Substitutions in a minibinder against an EthD domain-containing protein

Our target is an EthD domain-containing protein from Eurotiales: MPPSTRLKNILFIASFLTFNITVPTLNSKMTLIRVVVFTYRKSGLTLEEFKSYSEQHGHLLKRLASDVFPISHRRSYIAREEKGSDADATETTARNPTTPAKLFLGQQSDFDFDAYTELTFASQEAVQAYVAKTSQPDIAATIAADEEKFLDRPKTGIVFLGDVTEVNNA

We start from a helical minibinder of 78 residues: MSAQERLFEEIRRFLKENARALAEEIARRRRAGDDDDDAEAMAGYEVRKLRFEMSLFLPGDPEADRLLERLDRLMRAR

At the outset, the binder's first helix lies against the target from Ala132 to Pro137. Its second helix reaches target Val131 and Pro154, and both helices meet the target's N-terminal stretch. All structures and binding effects described here come from prediction, and none has been measured. Each mutant is compared with its parent, the best design so far.

1. We begin with Q4I, in the first helix, where Gln4 has no lasting contact with the target. The substitution is predicted to be deleterious, so we keep the parent. The mutant cannot be placed reliably on the target, and the contacts do not tell us why.

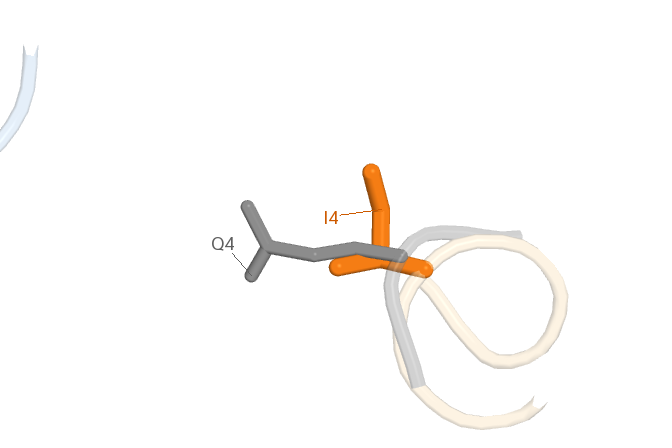
Q4I is overlaid on the parent's pose, with the old side chain gray and the new one orange; target residues, otherwise blue, are too distant to appear. Only one of the repeated predictions is pictured each time, with dashes for its possible hydrogen bonds; the text goes by what most predictions agree on, which may be fewer bonds.

2. Next come I11H and K49M. Ile11 rests on target Ser135, while Lys49 touches target Ile10 and Leu11 and hydrogen-bonds to the Ile10 backbone. The modelled interface improves greatly, and this mutant becomes the parent. His11 now sits on target Ala132, and Met49 lies against target Asn9, Ile10 and Ile158. Binder Phe8 also gains target Ala129, and binder Glu53 gains target Val131. Methionine plausibly suits the isoleucines better than a charged lysine does, but we cannot divide the credit between the substitutions.

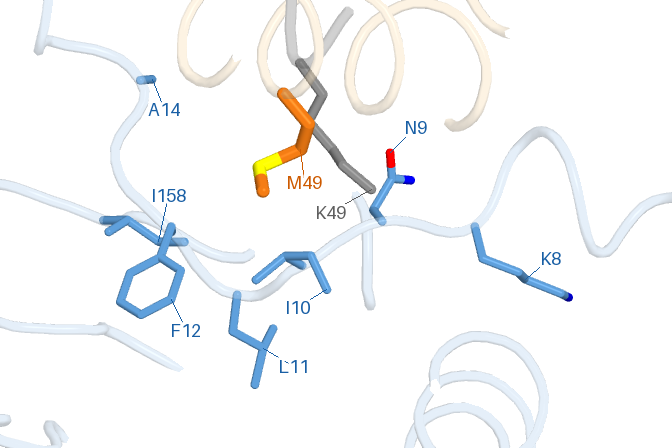
K49M is shown with target residues including Asn9, Ile10, Leu11 and Ile158.

3. Now take F14L, D37E and M54I. Phe14 grazes target Arg6 and Ser135, and the other two have no consistent partner. The combination is predicted to stabilize the complex, so all three go forward. Leu14 only brushes target Ser135, and Glu37 and Ile54 stay off the interface, leaving the gain unexplained.

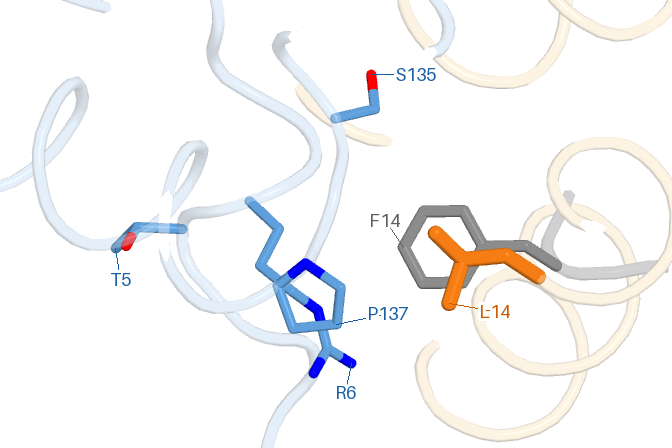
F14L appears with target Thr5, Arg6, Ser135 and Pro137.

4. This mutant combines Y45K, F52Y and S55N. Tyr45 touches target Pro154 and hydrogen-bonds to the backbone of target Lys8; Phe52 meets target Phe12, Ile13 and Phe160; Ser55 has no regular contact. The modelled interface deteriorates, and the parent stays. The binder shifts, with Lys45 scarcely reaching target Pro154 and Tyr52 moving to target Thr18. Lost hydrophobic packing is a likely cause.

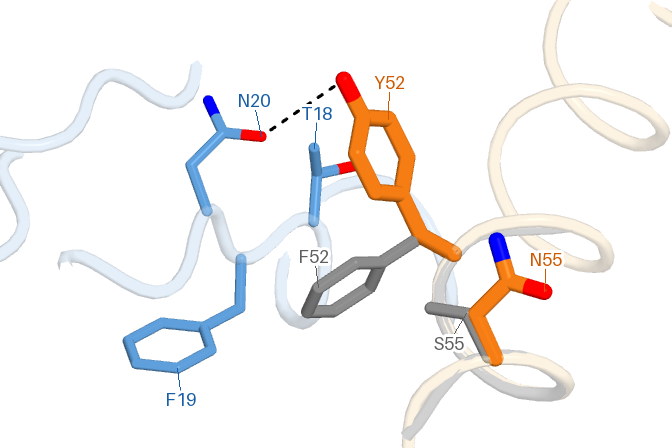
F52Y and S55N are shown near target Thr18, Phe19 and Asn20, with the parent overlaid on the new pose.

5. H11L replaces the histidine resting on target Ala132. It is predicted to destabilize the complex strongly, and we set it aside. Leucine still touches that alanine, but the binder moves and its Glu53 loses target Val131. Perhaps histidine's polarity or shape helps seat the helix.

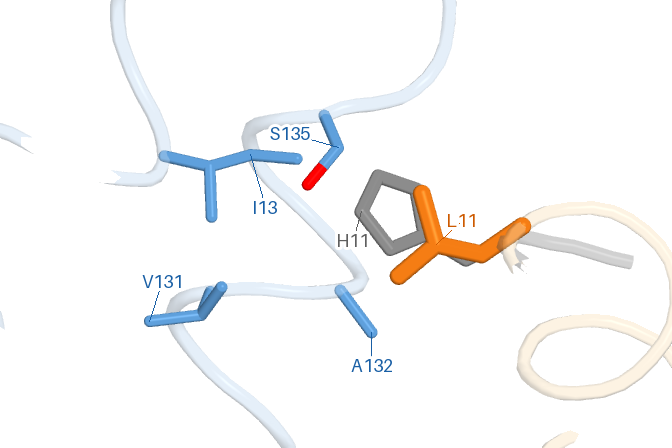
H11L is drawn with target Ile13, Val131, Ala132 and Ser135.

6. With F8P, we change a ring that covers target Gln128, Ala129 and Ala132. The predicted effect is severely deleterious, so Phe8 stays. Proline hardly reaches this surface, and binder Leu7 loses target Ala132 as the pose changes. Besides removing the ring, proline may distort the helix.

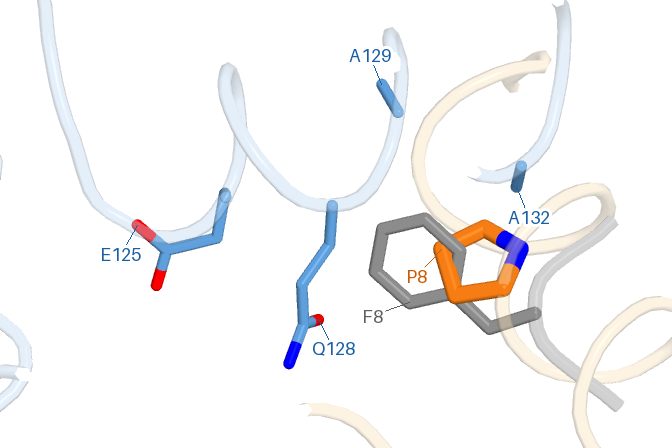
F8P is seen beside target Glu125, Gln128, Ala129 and Ala132.

7. E53Q alters a second-helix glutamate lying against target Val131. It is predicted to be beneficial and gives us a new parent. Gln53 keeps that contact in an adjusted pose. The two side chains are similar in size, so the gain may come from removing a charge beside a hydrophobic residue.

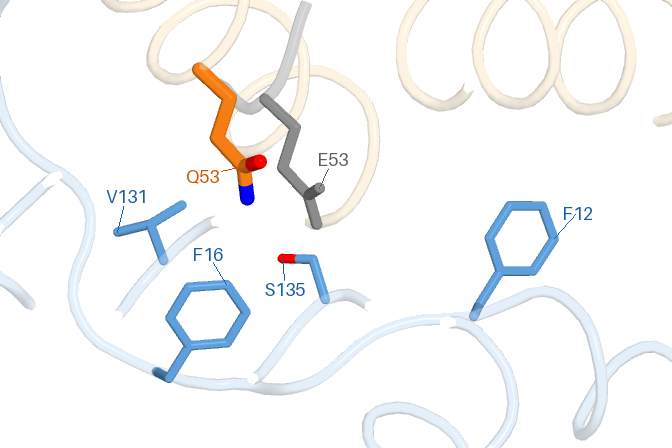
E53Q appears with target Phe12, Phe16, Val131 and Ser135.

8. Q4I returns, together with E46K. Gln4 now skims target Glu125 and Ala129, while Glu46 has no persistent partner. The modelled interface improves, and we carry both forward. The binder shifts, yet neither position gains a contact that would explain the result. Since Q4I alone was predicted to harm the starting design, either E46K or the changed background could matter.

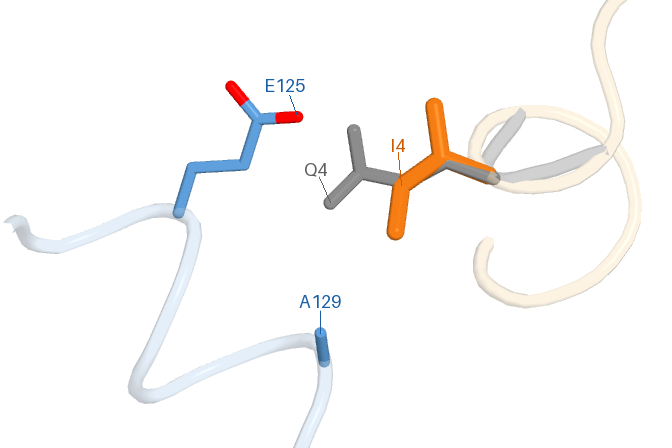
Q4I is shown beside target Glu125 and Ala129.

9. Consider Q53D with F57N. Both original residues touch target Val131, and Phe57 also covers target Gln128 and Ala132. The pair is predicted to destabilize the complex greatly and is dropped. In the altered pose, Asp53 just grazes target Val131, and Asn57 target Gln128. These short, polar side chains probably leave the hydrophobic patch poorly covered.

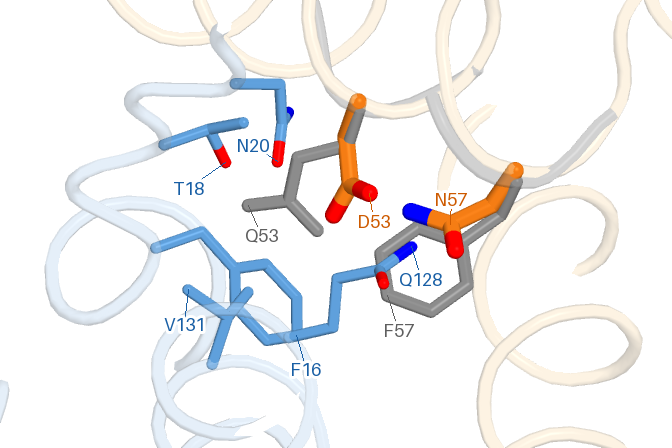
F57N and Q53D are shown with target residues including Gln128 and Val131, with the parent overlaid on the new pose.

10. L7F and H11N change two residues that share target Ala132. Together they are predicted to be deleterious, and the parent stands. Both keep that contact, and Phe7 adds target Lys133 and Gln136. Binder Gln53 trades target Val131 for a hydrogen bond to target Ser135, and binder Phe8 loses target Glu125. The added contacts apparently do not repay the rearrangement.

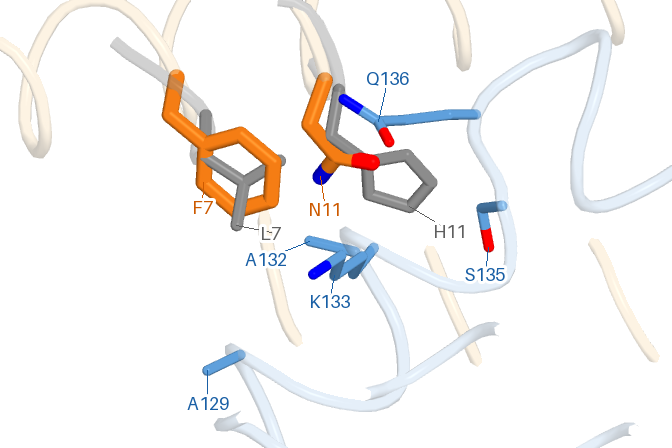
L7F and H11N appear near target Ala132, Lys133, Ser135 and Gln136, with the parent overlaid on the new pose.

11. Here we have H11Q, R28A and I54M. Of the original residues, only His11 consistently meets the target, at Ala132. The set is predicted to be roughly neutral, so we retain the parent. Gln11 holds the same contact, and binder Gln53 gains a hydrogen bond to target Ser135. Glutamine may stand in for histidine because it is polar and of similar reach.

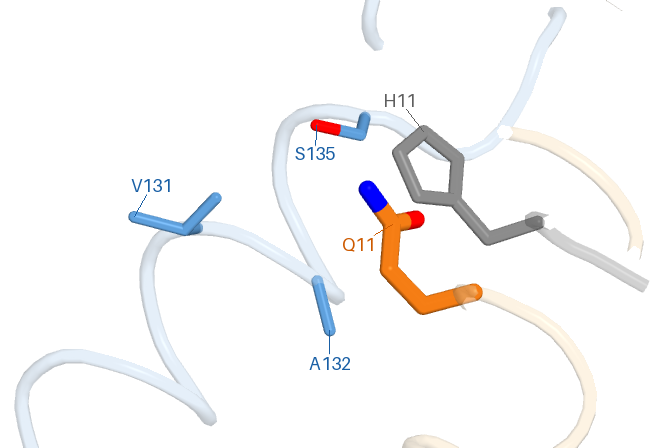
H11Q is drawn with target Val131, Ala132 and Ser135.

12. H11L is now made in the current parent, where His11 still lies on target Ala132. The modelled interface deteriorates sharply, and histidine stays. Leucine keeps the contact, but the binder moves, its Phe8 losing target Glu125 and its Gln53 leaving target Val131 for Ser135. Position 11 seems to influence how its neighbours sit.

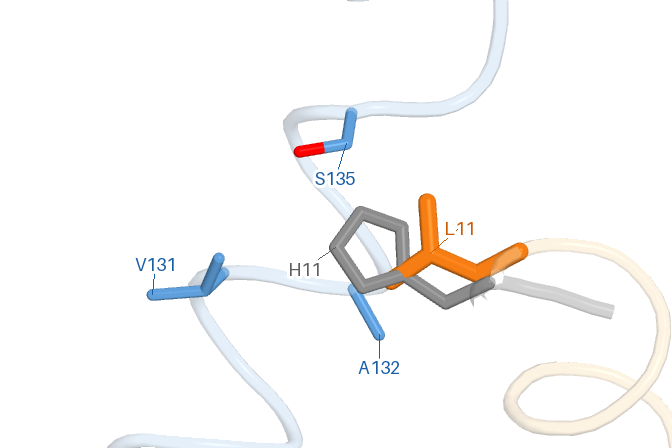
H11L is shown alongside target Val131, Ala132 and Ser135.

13. We turn to L14T and M49E. Leu14 now rests on target Pro137, and Met49 on target Ile158. This mutant is predicted to be highly deleterious and is discarded. No dependable bound arrangement emerges. Both substitutions make hydrophobic contacts more polar, and a charge beside isoleucine could be especially costly, though neither is tested alone.

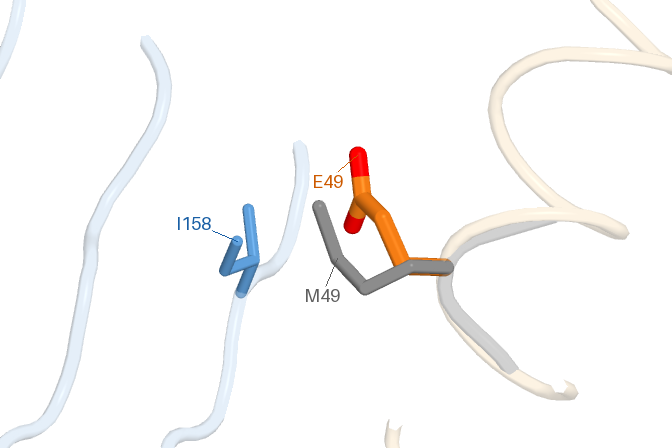
M49E is overlaid on the parent's pose beside target Ile158.

14. F8Y adds a hydroxyl to the ring spanning target Glu125, Gln128, Ala129 and Ala132. It is predicted to destabilize the complex markedly, so we keep phenylalanine. Tyr8 hydrogen-bonds to the backbone of target Ala129 but loses Glu125 as the binder shifts. Accommodating the hydroxyl may cost more than the bond returns.

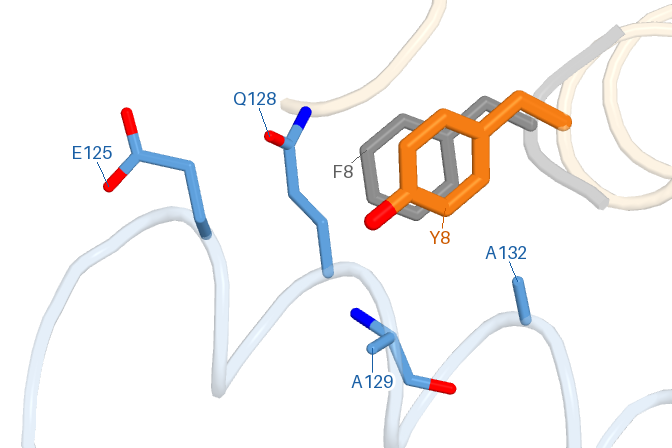
F8Y appears with target Glu125, Gln128, Ala129 and Ala132.

15. H11L, M42E and L68E arrive together. His11 touches target Ala132, Met42 lies on target Arg153 and Pro154, and Leu68, in the third helix, has no stable target contact. The modelled interface deteriorates greatly, and the parent remains. The mutant has no reliable placement. H11L might suffice to explain this, so we cannot judge the glutamates separately.

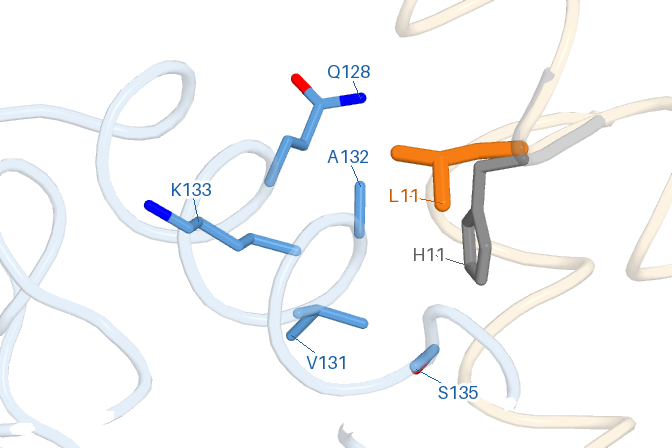
H11L is overlaid on the parent's pose near target Gln128, Val131, Ala132, Lys133 and Ser135.

16. F8T puts threonine in place of the ring lying along the target helix from Glu125 to Ala132. The substitution is predicted to be strongly deleterious and is not kept. Thr8 only skims target Gln128 and Ala132, and the binder shifts. Threonine is probably too small to cover this surface.

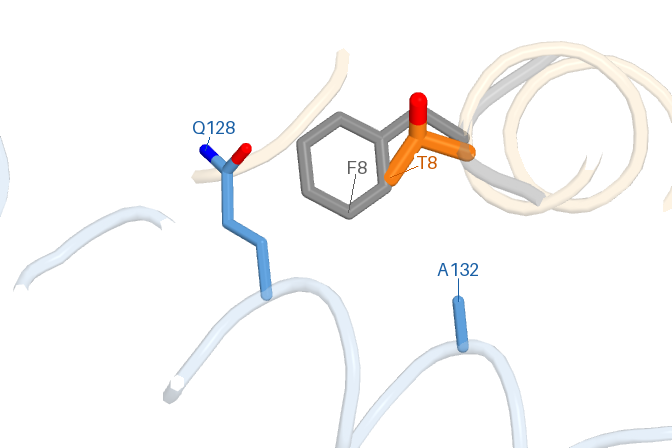
F8T is shown with target Gln128 and Ala132, with the parent overlaid on the new pose.

17. L14F, M42F and L56F each introduce phenylalanine. Leu14 touches target Pro137, Met42 touches target Arg153 and Pro154, and the Leu56 backbone hydrogen-bonds to target Gln128. The trio is predicted to destabilize the complex severely, and we keep the parent. Phe56 retains the bond and adds packing against target Gln124, Val127 and Gln128, but Phe14 and Phe42 lose their partners. The rings may fit poorly beside the two prolines.

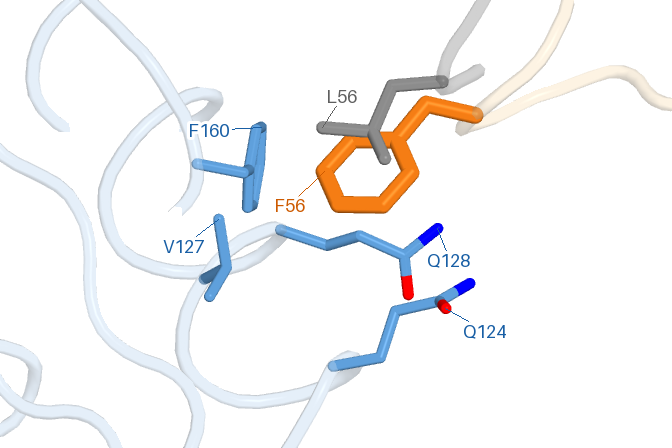
L56F is drawn with target Gln124, Val127, Gln128 and Phe160.

The best design is mutant 8, which carries Q4I, I11H, F14L, D37E, E46K, K49M, E53Q and M54I. Its interface is modelled with confidence and is predicted to be far better than the starting one.

Here is its sequence: MSAIERLFEEHRRLLKENARALAEEIARRRRAGDDDEDAEAMAGYKVRMLRFQISLFLPGDPEADRLLERLDRLMRAR

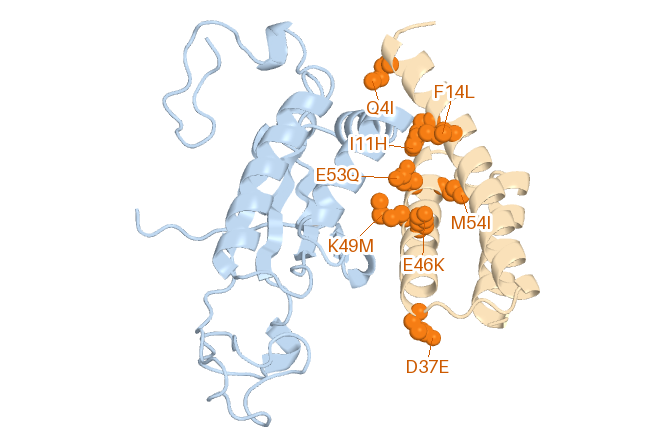
The final complex has the target in pale blue and the binder in pale orange, with side chains changed from the start as orange spheres.

So what does this target want? Along its helix from Glu125 to Ala132, the predictions favor phenylalanine at binder position 8, histidine or perhaps glutamine at 11, and neutral glutamine over glutamate at 53. With less certainty, because the substitutions came in groups, they favor binder Phe57 over target Val131, Tyr45 near target Pro154 and Phe52 against target Phe160. The same caution applies to the flexible hydrophobic residues: binder Leu14, Met42 and Met49, on target Pro137, Pro154 and Ile158 respectively. The predictions argue against proline, threonine or tyrosine at binder position 8, against leucine at 11, and probably against short polar or charged side chains facing the target's hydrophobic patches.